This site on a tetratricopeptide repeat protein from Streptomycetaceae poses a problem of mixed chemistry. Its largely helical surface sets acids and arginines among aromatic and aliphatic side chains, so a binder has to cover nonpolar patches without burying unpaired charges. The binder is a 120-residue nanobody, numbered sequentially along its chain rather than by an antibody scheme. All structures and outcomes here are computed, with no affinity measurements behind them.

Target: MLAQALNNLANAWARSGEPATALPYVEESMSLLTGRSSDPYLVVSTKTYAQILHRLGRYDEAIDRIYQLRALGREQGSAHVEFDFAEFLGTVLDQRGQREPAIAHWRRALELATEQGRPAERLRARLAAD

Starting nanobody: QVQLQESGGGLVQPGGSLRLSCAASGSILNINVRGWYRQDPGKGRELVALIFSSGKAYYAGSVKGRFTISRDNAKNTVYLEMSSLKPEDTAVYYCNADSEDSEGGAEAFWGQGTQVTVSS

Predicted structure:
Amino acid sequence: MLAQALNNLANAWARSGEPATALPYVEESMSLLTGRSSDPYLVVSTKTYAQILHRLGRYDEAIDRIYQLRALGREQGSAHVEFDFAEFLGTVLDQRGQREPAIAHWRRALELATEQGRPAERLRARLAAD
Amino acid sequence: QVQLQESGGGLVQPGGSLRLSCAASGSILNINVRGWYRQDPGKGRELVALIFSSGKAYYAGSVKGRFTISRDNAKNTVYLEMSSLKPEDTAVYYCNADSEDSEGGAEAFWGQGTQVTVSS
Repeated sequence: MLAQALNNLANAWARSGEPATALPYVEESMSLLTGRSSDPYLVVSTKTYAQILHRLGRYDEAIDRIYQLRALGREQGSAHVEFDFAEFLGTVLDQRGQREPAIAHWRRALELATEQGRPAERLRARLAAD
Repeated sequence: QVQLQESGGGLVQPGGSLRLSCAASGSILNINVRGWYRQDPGKGRELVALIFSSGKAYYAGSVKGRFTISRDNAKNTVYLEMSSLKPEDTAVYYCNADSEDSEGGAEAFWGQGTQVTVSS
């Protein structure tokens, strides 16, 4: 699927340290998925978009996308999206200097990870760093 | 707690227009996104539109170009302007407010729903 290929390319650019280069690819992936709210890949691409915006320091836009992610997860009945929401919102709030709210969201993410049987070593390390 | 009250639903002919309103009251400080969903009997709720605290909007593709979501912060009210209505837009429309509690958990608040029927 073209949208999936574009999303994968965007991730590769972002992981190589080039989130600005990644941005038009994830934007095109989102454009192809708009109006296909039942497509599970819309959730995947929305998350990638939020991550790229975060790497670019565009924190308000990243927050909008993560709330969109939660709304899409609610529509699809996807409970695992709540973990992604809590983990990512914590990270963005921390980057904005809002440490106490960030910790609250990371603790919520840890609870969800336990319920869902997900590995949580990075999350525990963040919370242990005080 | 947040309380949401929808209004504006009704019966319209295909091609017609309606405006839905959703007034919010109560503890609204932590509301980060407002939205509209719709539901056919026996199915899950379909996301229709969102308005973010930034003022930007998201639309499902089935309604993009025909529906407009907007917000009046002074009245704590969100609107859904629906035009070029089609029979497939027939549904119960629910407004939603998404927020965070003091422990970082998600809280979703819903109105009672308002029926929109598009019939010739």

At the start, the nanobody's N32 and V33 (CDR1) lie against target Y67, while its L50, F52, S54 and Y58 (CDR2) cover the stretch from target D64 to A71. From CDR3, D98 pairs with target R70 and R74, and E100 hydrogen-bonds to target Y67 and H105. Every replacement is made in the nanobody, and each round is compared with the parent sequence, the best design up to that point.

Round 1 combines F52P, G104S and G105E, and is expected to hurt badly. No reliable bound structure emerges. In the parent, F52 spans target D64, Y67 and Q68, and the backbone of G104 hydrogen-bonds to target H105. Proline removes a broad aromatic face and constrains CDR2, a plausible cause, though it is not tested alone.

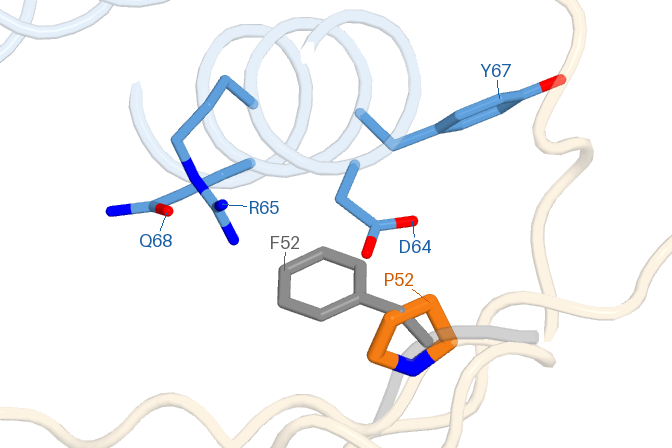
F52P near target D64, R65, Y67 and Q68, with the variant laid onto the earlier pose (old side chain gray, new orange, target blue). Dashes in these pictures mark polar contacts in a single prediction; the text counts only contacts that most of the models share.

In round 2, N96Q with E100A is expected to hurt. The longer Q96 gains a hydrogen bond to target R74, but framework W110 loses contact with that arginine. Alanine at 100 gives up the glutamate's bonds to target Y67 and H105 and only grazes the tyrosine, which probably outweighs the gain.

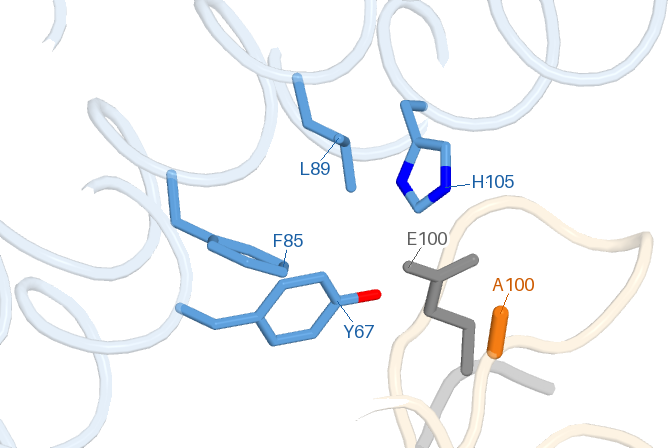
E100A with target Y67, F85, L89 and H105.

Round 3 brings L50F, S54G and S99D, which are expected to hurt severely. The complex cannot be modelled with confidence. Phenylalanine may crowd the space that L50 fills against target Q68 and A71, and glycine lacks the hydroxyl that S54 offers target D64. S99 only skims target R70 in the parent.

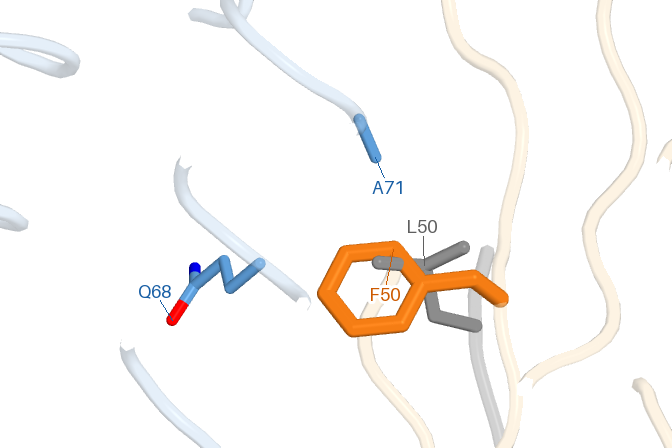
L50F beside target Q68 and A71.

E103R and G105E, in round 4, are expected to help. Position 103 stays at the fringe, while the new E105 forms a salt bridge with target R108, despite the like charge of target E111 nearby. The nanobody's E100 gains a salt bridge to target R70 and contact with F85, as E100 and G104 lose their hydrogen bonds to target H105. The new charge pairs may explain the gain, and both replacements are carried forward.

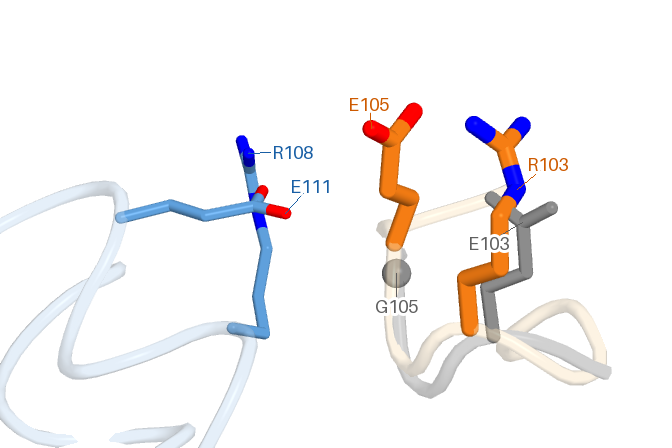
G105E and E103R with target R108 and E111.

Round 5 tries S102T, G104R and A106M, a set expected to hurt. T102 settles against target P101 and H105, and M106 against target H105 and R108, but R104 finds no lasting partner. Meanwhile the side chains of E100 and framework Y37 lose their hydrogen bonds to target Y67 and R74, respectively. Added bulk in CDR3 seems to come at the expense of existing polar contacts.

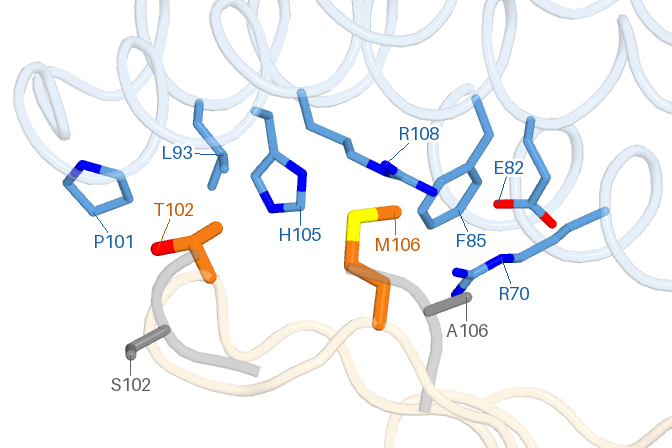
A106M and S102T among target R70, E82, F85, L93, P101, H105 and R108.

For round 6, L50E, D98H and S99T are expected to hurt greatly. The nanobody adopts a different pose, with E50 bonding to target A79 and H80, and H98 resting against H80. Putting a charge in place of the leucine over target Q68 and A71, while removing the acid that pairs with R70 and R74, probably undermines the original arrangement from both sides.

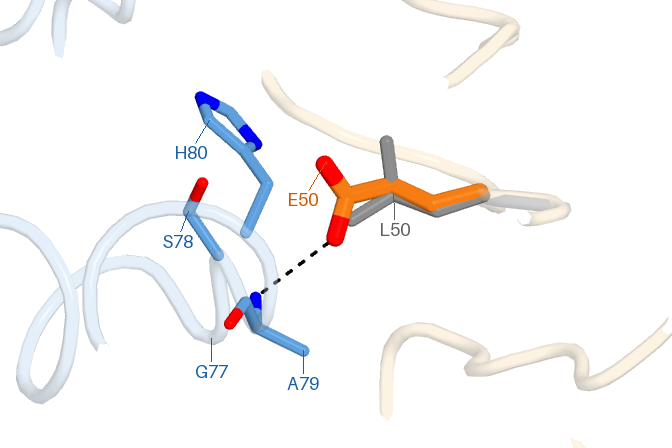
L50E near target G77, S78, A79 and H80, with the old binder laid onto the new pose.

Round 7 makes N32Q, S54T and S102A, and is expected to help. T54 keeps the hydrogen bond to target D64 and adds close contact with D60 and D64, as suits a hydroxyl with an extra methyl beside it. Q32 stays against target Y67 without its former hydrogen bond, and A102 remains peripheral. Threonine is the likeliest contributor, but is not isolated. All three enter the parent sequence.

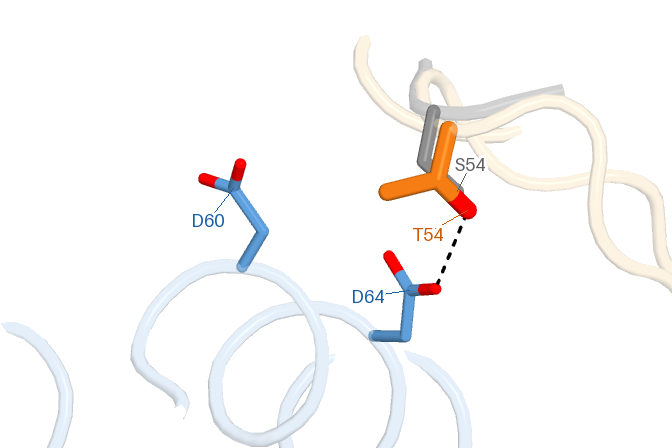
S54T with target D60 and D64.

With V33I, Y58E and S99D, round 8 is expected to hurt heavily. The prediction yields no trustworthy complex. In the parent, V33 touches target Y67, Y58 lies against target Q68, and the backbone of S99 bonds to target R70. Trading the tyrosine ring for an acid near an already acidic helix is one possible cause. S99D, shared with round 3, is another.

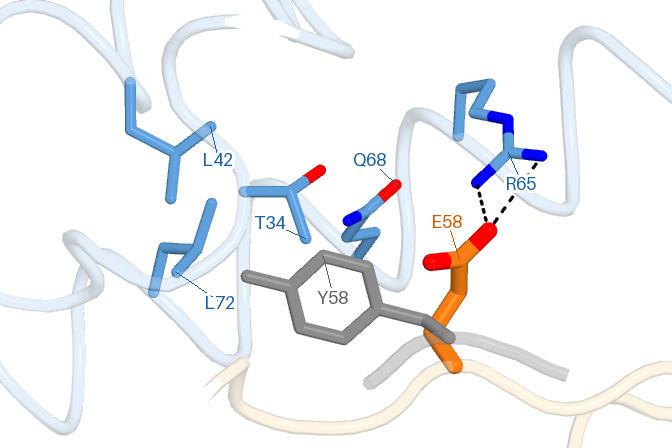
Y58E among target T34, L42, R65, Q68 and L72.

Round 9 introduces R34M, E100L and E105G, which are expected to hurt considerably. Position 34 has no stable target contact before or after. Leucine at 100 cannot reproduce the hydrogen bond to target Y67 or the salt bridge to R70, and glycine at 105 gives up the pairing with target R108. Losing both CDR3 acids together may be the problem, though R34M could matter indirectly.

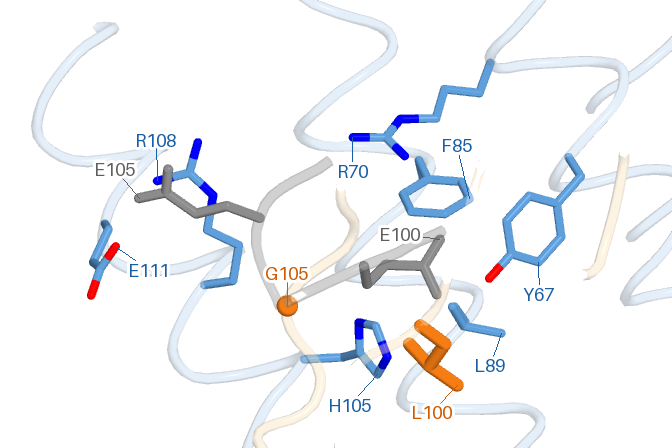
E100L and E105G with target Y67, R70, F85, L89, H105, R108 and E111.

In round 10, K56S and A108S are expected to help. Where the lysine only brushes target D64, S56 hydrogen-bonds to both D64 and R65, plausibly because a short hydroxyl can serve as donor and acceptor. The nanobody's S53 also gains a bond to D64, and Y58 reaches target L72, although Y37, L47 and L50 each shed contact. S108 remains only loosely associated with target R74. Both replacements are kept.

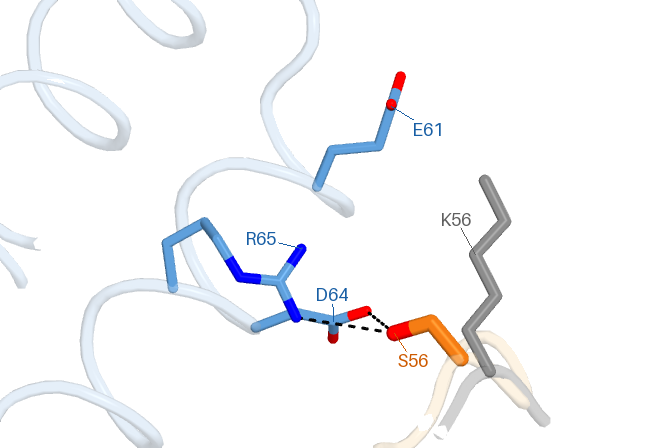
K56S beside target E61, D64 and R65.

Round 11 joins E100L, E105G and A106S, and is expected to hurt. S106 gains a hydrogen bond to target R70 and L100 nestles against target L89 and H105, but the glutamate's links to Y67 and R70 disappear. The nanobody's D98 also loses its salt bridge with target R74. Nonpolar contact at 100 appears to be a poor exchange for a carboxylate.

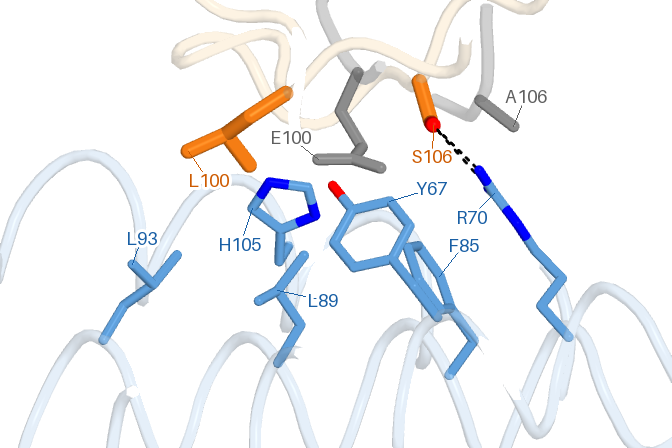
E100L and A106S with target Y67, R70, F85, L89, L93 and H105, the old binder laid onto the new pose.

I28T, E100L and A106S, in round 12, are expected to hurt. Position 28 stays off the interface, while L100 and S106 make the same contacts as in round 11. The nanobody keeps E105 this time, although it slips away from target R108. That points more firmly to the loss of E100 as the shared cost.

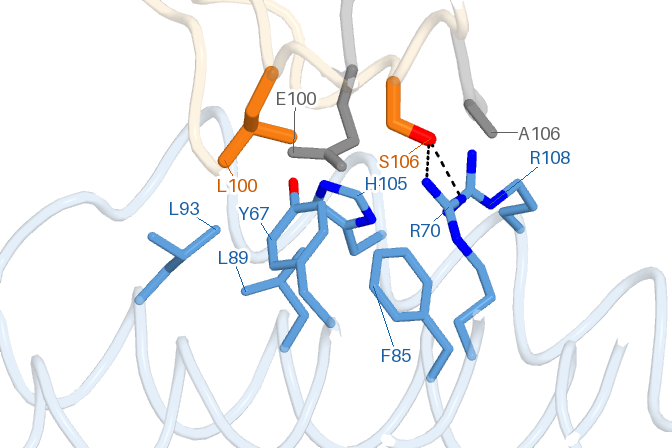
E100L and A106S with target Y67, R70, F85, L89, L93, H105 and R108, the old binder laid onto the new pose.

Round 13 makes S53R, Y58W and S99I, together expected to hurt. The larger W58 adds target T34 to its contacts with Q68 and L72. However, R53 loses the serine's bond to target D64, and I99 loses the backbone bond to target R70. The nanobody's F52 and E100 also pull back from target Y67, so the bulkier residues may be tilting it away from that ring.

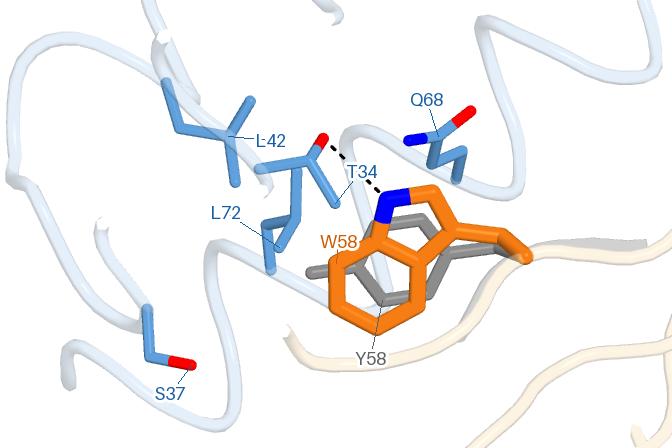
Y58W among target T34, S37, L42, Q68 and L72.

Round 14 pairs N30G with A106S and is expected to make little difference. Position 30 remains clear of the target. S106 gains a hydrogen bond to target R74, while framework G61 loses its backbone bond to target T34. The parent sequence stays, and A106S looks an unlikely cause of the losses in rounds 11 and 12.

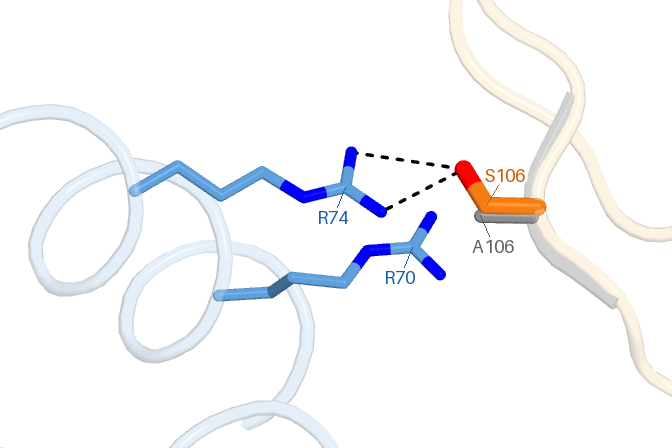
A106S with target R70 and R74.

In round 15, S53R, D101L and E105G are expected to help. R53 again gives up the bond to target D64, and L101 only grazes target H105. G105 trades contact with target R108 for a backbone bond to H105 and removes an acid from beside target E111. The nanobody's L47, L50 and D98 gain contact with target L72, Q68 and Y67, respectively, while E100 lets go of Y67 and R70. These contacts do not fully explain the gain, and S53R and E105G both appear in earlier losing sets, so context seems to matter. All three are kept.

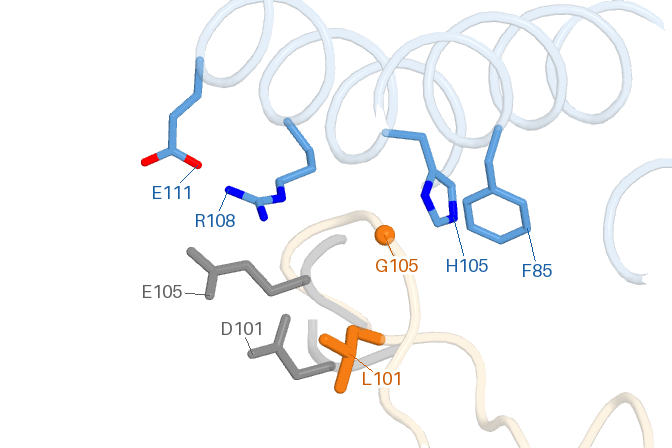
E105G and D101L with target F85, H105, R108 and E111.

The round 15 design is the best overall, with a confidently modelled interface, and is predicted to bind far better than the start. It carries N32Q, S53R, S54T, K56S, D101L, S102A, E103R and A108S, with position 105 back to glycine.

Final nanobody: QVQLQESGGGLVQPGGSLRLSCAASGSILNIQVRGWYRQDPGKGRELVALIFRTGSAYYAGSVKGRFTISRDNAKNTVYLEMSSLKPEDTAVYYCNADSELARGGAESFWGQGTQVTVSS

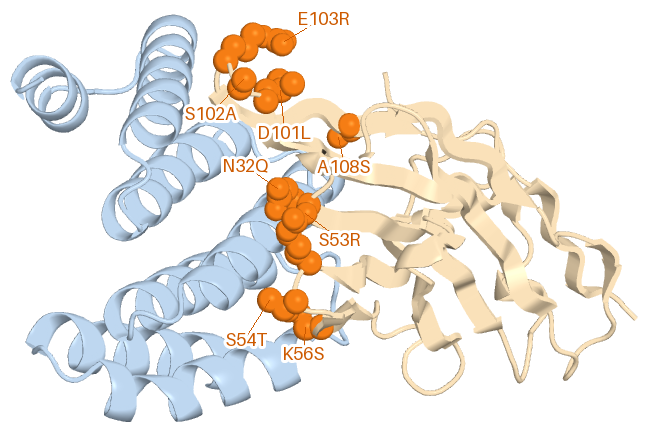
The whole final complex, with the target pale blue, the binder pale orange and side chains that differ from the start as orange spheres.

The predictions favor a binder that covers target Y67, Q68, A71 and L72 with uncharged side chains, supplied here by Q32, V33, L47, L50, F52 and Y58. The target's D60, D64 and R65 suit small hydroxyl residues, with threonine at binder position 54 and serine at 56. Target R70 and R74 are met by the binder's acidic D98, its S108 hydroxyl and the backbone of A106. Glutamate is favored at binder position 100, where it finally bonds to target H105, since every set that removes it fares worse, even though its partners shift. A salt bridge to target R108 appears optional.

The predictions argue against alanine or leucine at 100, proline at 52, acids at 50 or 58, extra bulk at 50, 58 or 104, and replacing D98 or S99. Each of these cautions comes from combined replacements, and the case for keeping E100 is the best supported.